Antibody variants against a bacterial amidohydrolase family protein

The target, a bacterial amidohydrolase family protein or one domain of it: MGIAIPTIVKDKVSVADKQFEPFFAAMNELNATIYIHPTGCGAQSPLVNDYQLEWVIGAPLESTFITLQLIKNEIPQKYPNIKFHISHLGGALPFFMT

The starting antibody Fv, with heavy (HC) and light (LC) chains each numbered sequentially: VH: EVQLVESGGGLVQPGGSLRLSCAASGFNLEFFDMHWVRQAPGKGLEWVAYIFAIFEQIYYADSVKGRFTISADTSKNTAYLQMNSLRAEDTAVYYCARLVVMVDASGFHYWGQGTLVTVSS VL: DIQMTQSPSSLSASVGDRVTITCRASQSISNALAWYQQKPGKAPKLLIYSASNLQSGVPSRFSGSRSGTDFTLTISSLQPEDFATYYCQQNLIFPLTFGQGTKVEIK

A model of the two together, with the target as the first chain:
């Protein structure tokens, strides 16, 4: 069973934030696969957005940030039944898990 | 198991308002997507609106943007579509549906039976 | 927006015929395509997801395939209960969009 979510919500809040742990708890009970995709927000950086690089460099940065944020908040450790796929849609390299 | 039941359809005059409900059972609406999809009589399917309640994500089709508002009451496990400034072209059967949401694969597996909205003078 | 162009708009076929319906996306959608069957007065029913994966409970005479942006639904041996309208749908990016439908009539 798969669910797609963005990297960032409410214009600035990481989906790894503790307020969303009830979502991860529910997905853990379902043995869900979570696909995380970039939003195109350019990691909210003028160095990206002022040069219109949201999908060239911004998207890989969003993917990198969410990976580290999930690890830092121990989401995979707390919810070990979840399979994470972090997508680089339009990015440099696809990430596949089998 | 999973069930979606629409209600609130009916006859309304152009410029009028109507609120549709989608009562969900068998899952917690807070943690899943909910969509409205409509079908005008004798026509094809048109996606209308989307909500993912816990993430407060909302999107609309251009044809309804500014006139329709999607919302959810997670305590009642129910989604709503508030339709204002209704036009004849909004006449359709309105379905609520839940997509199995995936980055590279998905489909509307769960559908309600639909509720008819008729906008006529 | 991604346009989904479905063909044919309608077709007539006999029981036992092989039926092919095509759907073309206006840009790449990877495998993010679903096929639906809809009978009069009923909600659509998911047949195929991920371009080629058969939904549980769907007869094996239904199959889906992809070549680039061209997608195909095949019914290998048409049955009387397959009289319906078929829709393709992309679900990669918003707005989600459907093909215009293909009405399959039994001769």

All structures were modeled and all binding outcomes predicted from them, not measured.

The first variant, with glutamate in place of HC Gln57 and phenylalanine in place of LC Ile93, was predicted to bind better. The pose shifted, and Glu57 traded target Pro6 for Val9 and a hydrogen bond to the Lys10 backbone. Phe93 reached target Phe96 and Met97, where isoleucine had made no lasting contact. Either mutation could have helped, and both entered the working design.

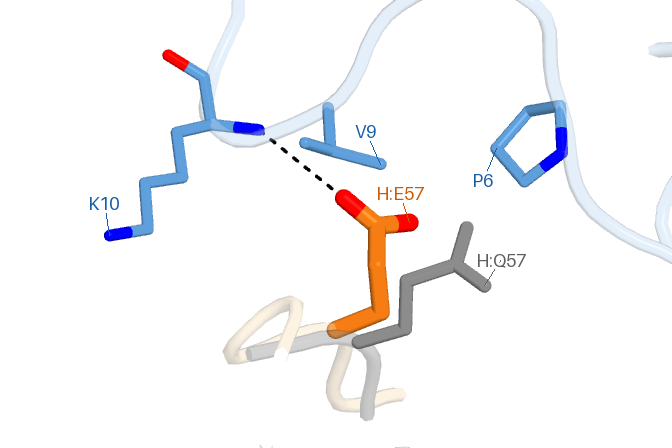
Glutamate in place of HC Gln57 near target Pro6, Val9 and Lys10, with the old side chain gray, the new one orange and target residues blue. Dashes in these pictures mark polar contacts in a single prediction; the text counts only contacts that most of the models share.

Leucine in place of HC Asp104, with proline in place of LC Phe93, was predicted to destabilize the complex. Position 104 only grazed the target either way, while proline gave up target Phe96 and Met97 and merely brushed Pro94. Losing that hydrophobic contact was a plausible cause, and neither mutation was kept.

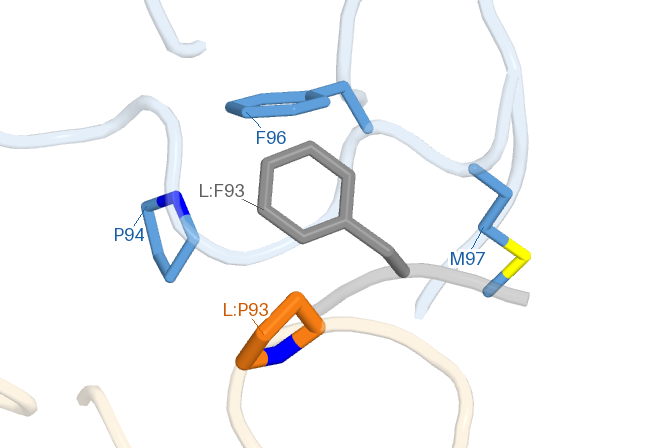
Proline in place of LC Phe93, with target Pro94, Phe96 and Met97.

Leucine in place of HC Phe108 and asparagine in place of LC Leu92 left predicted binding about the same. Position 108 stayed off the target, and position 92 exchanged a backbone hydrogen bond with target Phe96 for glancing contacts along that loop. The working design stood.

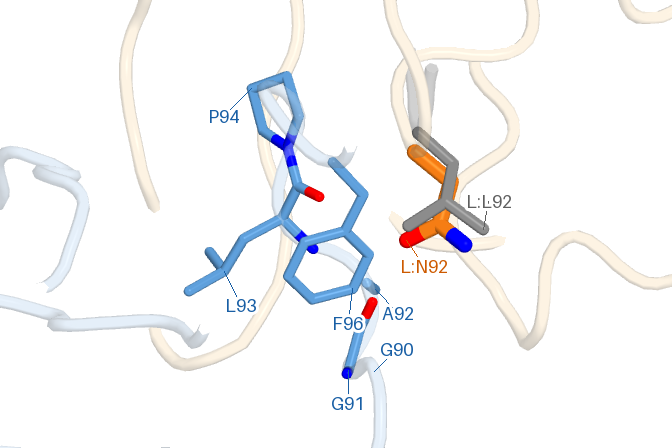
Asparagine in place of LC Leu92, beside target Gly90 through Pro94 and Phe96.

Glycine in place of HC Met102 was predicted to stabilize the complex. Methionine had only skimmed target Tyr35 and Leu93, and glycine still skimmed Tyr35. The contacts did not explain the gain, though glycine may have relieved crowding or freed the CDR-H3 backbone. It was carried forward.

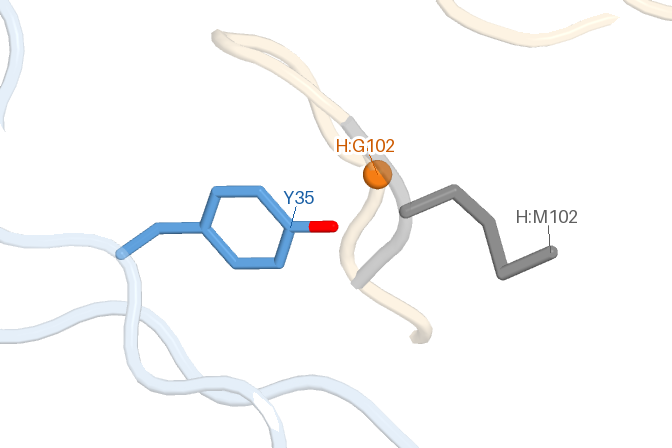
Glycine in place of HC Met102, beside target Tyr35.

With isoleucine in place of HC Phe32, predicted binding was essentially unchanged. The smaller side chain held target Met1 and Ile3 but lost Met27 and Leu30, and HC Glu57 lost its hydrogen bond. These losses apparently cost little, but phenylalanine stayed.

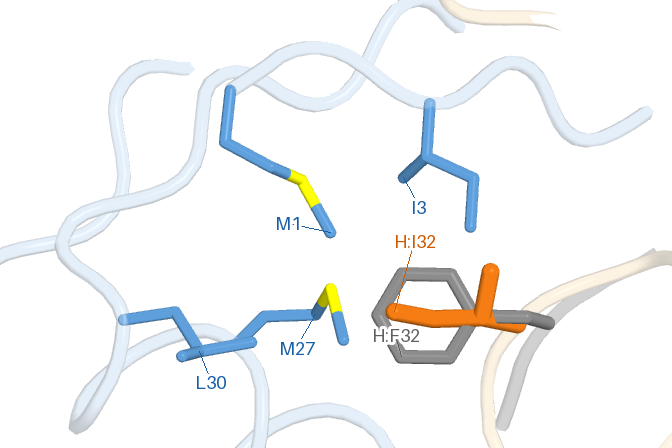
Isoleucine in place of HC Phe32, with target Met1, Ile3, Met27 and Leu30.

A variant with leucine in place of HC Phe31 was predicted to bind far worse. The ring had lain across Pro22, Phe23 and Ala26 of a target helix, whereas leucine reached only Phe23. HC Phe32 also lost target Leu30, and HC Glu57 slid from Val9 and Lys10 to Pro6. This suggested that the broad ring helped seat neighboring residues, and it was retained.

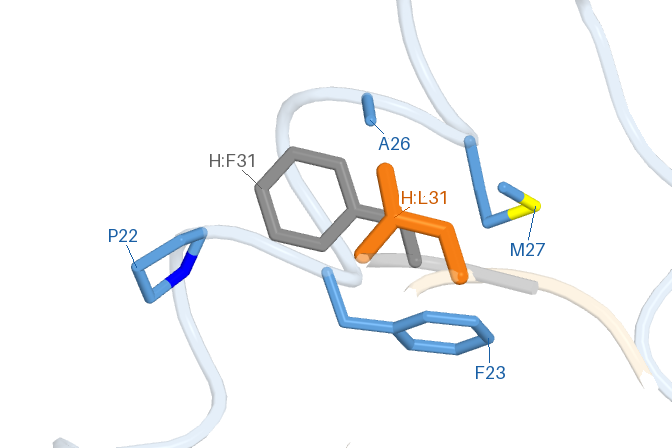
Leucine in place of HC Phe31, with target Pro22, Phe23, Ala26 and Met27.

Histidine in place of HC Phe31, glutamine in place of HC Glu57, phenylalanine in place of HC Val103 and methionine in place of LC Phe94 were together expected to hurt. The smaller, more polar histidine lost target Pro22, glutamine added Pro6 but lost the Lys10 hydrogen bond, and Phe103 loosened against Tyr35. Met94 made only faint contacts. No single cause could be separated, and all were dropped.

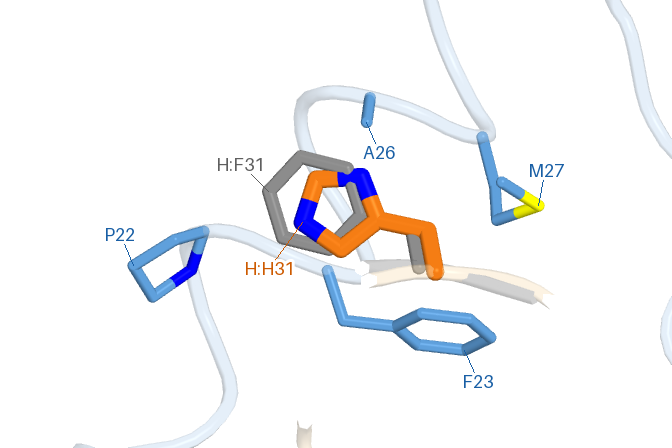
Histidine in place of HC Phe31, with target Pro22, Phe23, Ala26 and Met27.

Tryptophan in place of HC Phe55, with alanine in place of HC Gly102, was predicted to destabilize the complex severely. Tryptophan kept the hydrophobic pocket of target Ile5, Val9, Val15, Phe20 and Phe23 and added Pro6, but HC Glu57 lost Val9 and Lys10. Alanine, like glycine, hardly met target Tyr35. Added bulk at either position may have been responsible, and the pair was discarded.

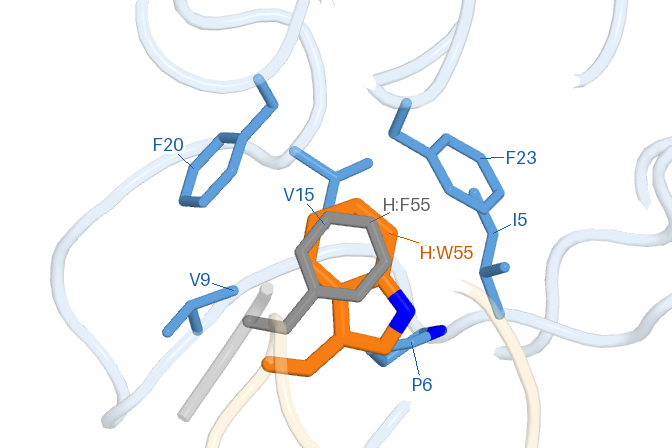
Tryptophan in place of HC Phe55, among target Ile5, Pro6, Val9, Val15, Phe20 and Phe23.

Combining leucine in place of HC Phe31 with tryptophan in place of HC Phe52 gave much worse predicted binding. Leucine lost target Ala26, while tryptophan added Ala4 to Ile3, Ile5 and Phe23. The pose moved, and HC Val101 left target Tyr35. Since Leu31 alone had fared similarly, tryptophan's own effect remained unclear. Neither was adopted.

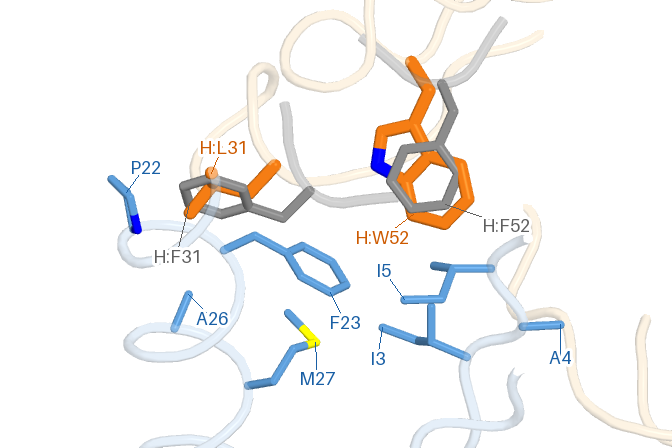
Tryptophan in place of HC Phe52 and leucine in place of HC Phe31, with target Ile3, Ala4, Ile5, Pro22, Phe23, Ala26 and Met27.

Leucine in place of HC Gly102 was expected to hurt. It shifted the pose without improving on the faint contact with target Tyr35. As with methionine, a large side chain seemed to be a burden here, so glycine remained.

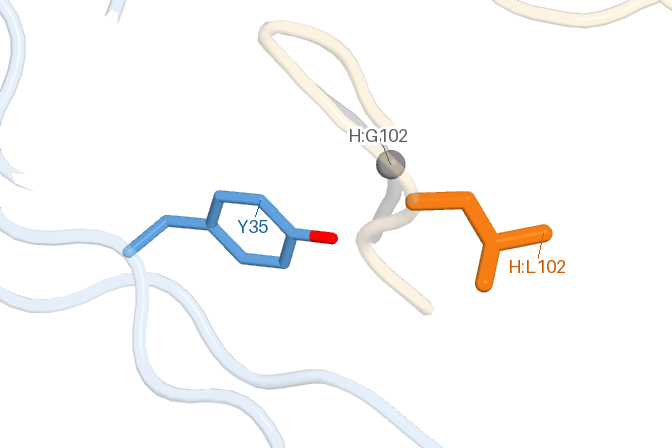
Leucine in place of HC Gly102, beside target Tyr35.

The variant carrying isoleucine in place of HC Phe31 and leucine in place of HC Ile54 was predicted to bind worse. Ile31 traded target Pro22 and Ala26 for Met27, while position 54 kept Phe23. In a shifted pose, HC Phe52 lost target Phe23, and HC Glu57 hydrogen-bonded to His37 instead of Lys10. The result fitted a preference for a ring at 31 without isolating it, and the working design was unchanged.

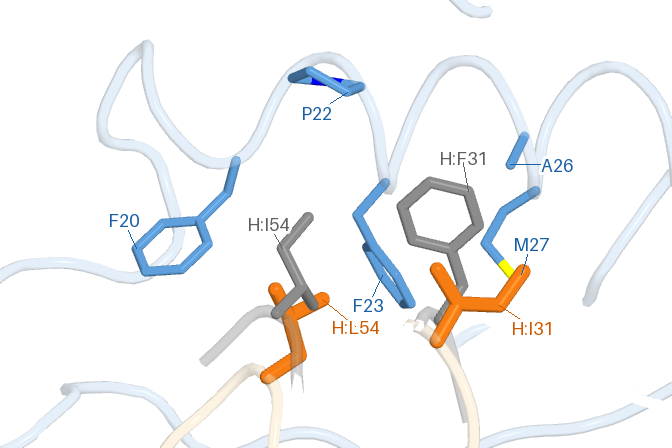
Isoleucine in place of HC Phe31 and leucine in place of HC Ile54, with target Phe20, Pro22, Phe23, Ala26 and Met27.

Methionine in place of HC Glu57, aspartate in place of HC Val103, leucine in place of HC Phe108 and asparagine in place of LC Leu92 were jointly predicted to stabilize the complex. Methionine gave up the Lys10 hydrogen bond but covered target Pro6 and Val9, a suitably nonpolar surface. Asp103 made a backbone hydrogen bond to target Tyr35, and neighboring HC Asp104 settled against Tyr35 and hydrogen-bonded to His37. Leu108 and Asn92 made little or no contact and had earlier been neutral together, pointing tentatively to positions 57 and 103. All four joined the working design.

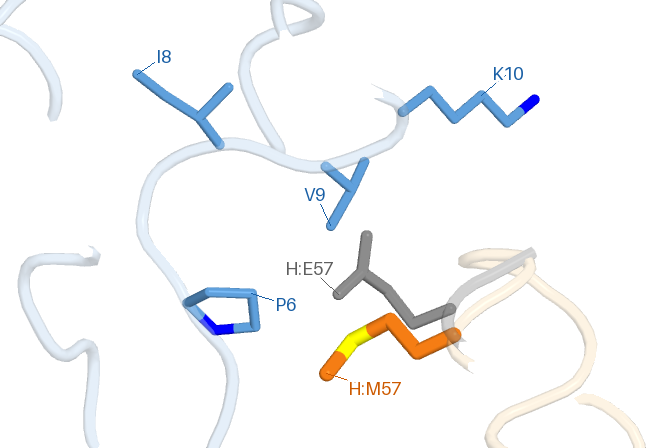
Methionine in place of HC Glu57, with target Pro6, Ile8, Val9 and Lys10.

Predicted binding worsened with leucine in place of HC Phe32, and it was set aside. Leucine lost target Met27 and Leu30, but so had the neutral isoleucine. The cost more likely came from the shifted pose, in which HC Asp104 lost target Tyr35 and His37, and HC Ile54 lost Phe20.

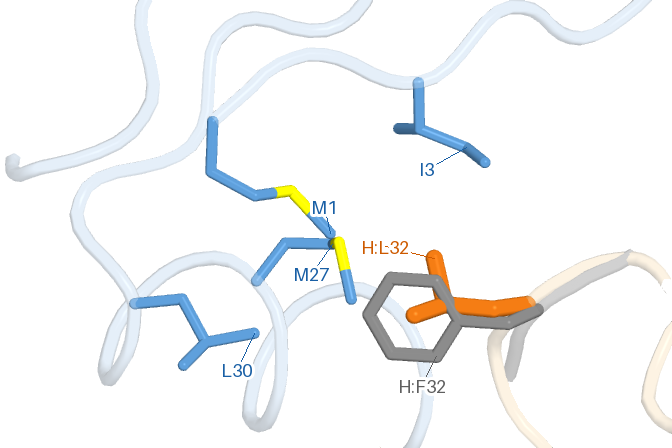
Leucine in place of HC Phe32, with target Met1, Ile3, Met27 and Leu30.

Threonine in place of HC Met57, with isoleucine in place of HC Val101, was expected to hurt badly. The short threonine lost target Pro6 and Val9. Ile101 kept only target Ile3, losing the backbone hydrogen bond with the strand at Gly2. The pose shifted, and HC Asp104 again lost Tyr35 and His37. Either mutation could have been responsible, and both were rejected.

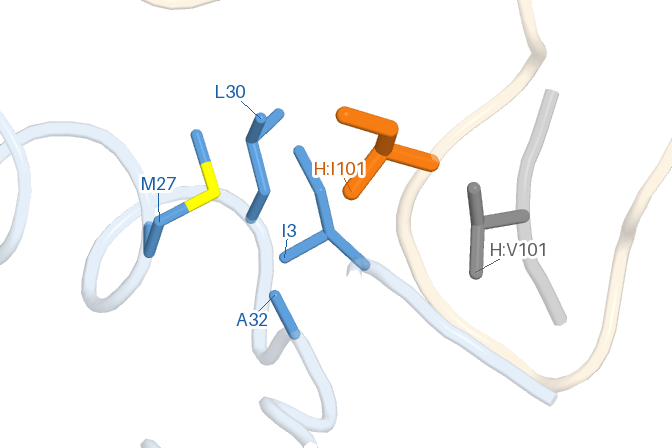
Isoleucine in place of HC Val101, with the old binder laid onto the new pose, near target Ile3, Met27, Leu30 and Ala32.

Tyrosine in place of HC Phe31 made no appreciable difference to predicted binding. It covered target Pro22, Phe23 and Ala26 just as phenylalanine had, suggesting that the ring mattered and the hydroxyl was tolerated. The working design kept phenylalanine.

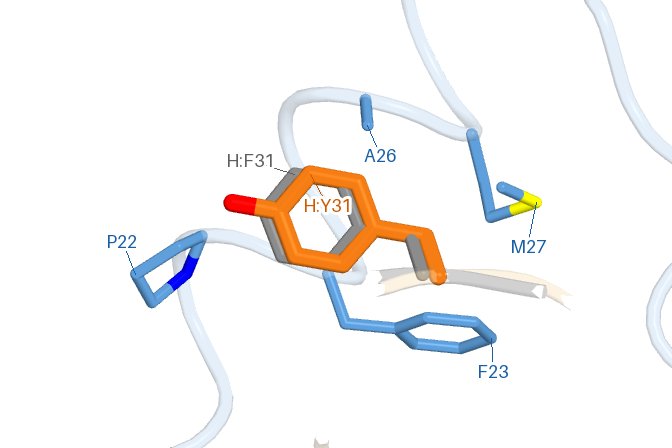
Tyrosine in place of HC Phe31, with target Pro22, Phe23, Ala26 and Met27.

A variant with tyrosine in place of HC Phe55 and glycine in place of LC Asn92 was predicted to bind much worse. Tyrosine kept the pocket contacts and added a hydrogen bond to the target Val15 backbone, while glycine lost light contact with Pro94 and Phe95. The pose moved, parting HC Asp104 from target Tyr35 and His37, and LC Phe93 from Phe95. A hydroxyl in a nonpolar pocket or a looser CDR-L3 might explain this, and neither mutation was kept.

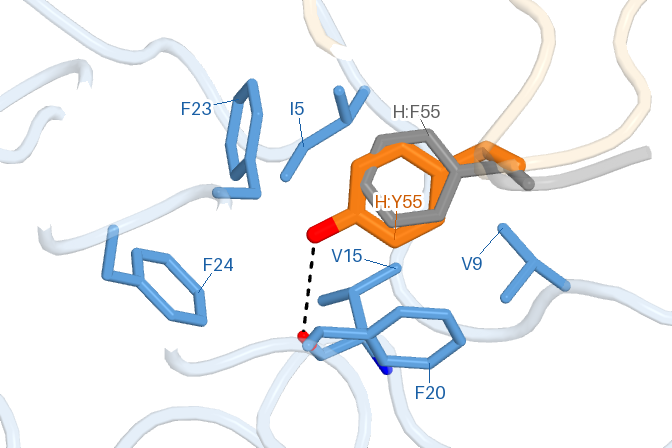
Tyrosine in place of HC Phe55, among target Ile5, Val9, Val15, Phe20, Phe23 and Phe24.

The best design carried HC Met57, Gly102, Asp103 and Leu108 with LC Asn92 and Phe93. Its interface was modeled confidently, and it was predicted to bind far better than the start.

Its sequences: VH: EVQLVESGGGLVQPGGSLRLSCAASGFNLEFFDMHWVRQAPGKGLEWVAYIFAIFEMIYYADSVKGRFTISADTSKNTAYLQMNSLRAEDTAVYYCARLVVGDDASGLHYWGQGTLVTVSS VL: DIQMTQSPSSLSASVGDRVTITCRASQSISNALAWYQQKPGKAPKLLIYSASNLQSGVPSRFSGSRSGTDFTLTISSLQPEDFATYYCQQNNFFPLTFGQGTKVEIK

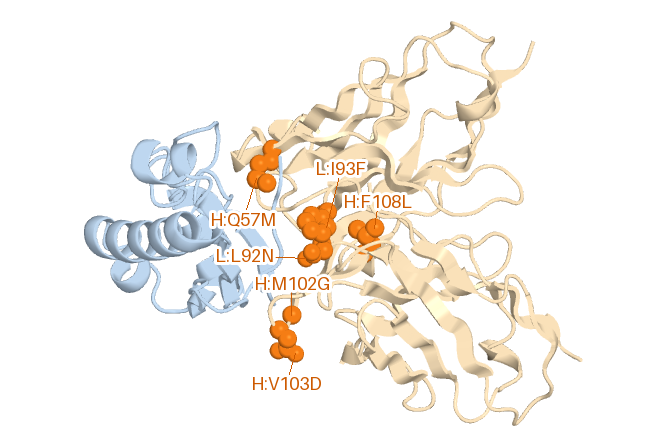
The whole final complex, with the target pale blue, the binder pale orange and side chains that differ from the start as orange spheres.

Overall, the predictions favored broad hydrophobic coverage: phenylalanine or tyrosine at HC 31 against the target helix, phenylalanine at HC 32 (with isoleucine tolerated), and HC Phe52, Ile54 and Phe55 around target Phe23. The favored design extended this with HC Met57 over target Pro6 and Val9, and LC Phe93 against Phe95 and Met97. Its polar anchors were the salt bridge from HC Glu56 to target Lys10, the backbone pairing of HC Val101 with Gly2, and hydrogen bonds from HC Asp103 and Asp104 to Tyr35 and His37, with glycine preferred at HC 102.

The predictions argued against aliphatic residues at HC 31, leucine at HC 32 and bulk at HC 102. Larger rings at HC 52 or 55 and changes at HC 101 also looked risky, though they were tried only alongside other mutations. Extra local contacts did not secure a predicted gain when others elsewhere were lost.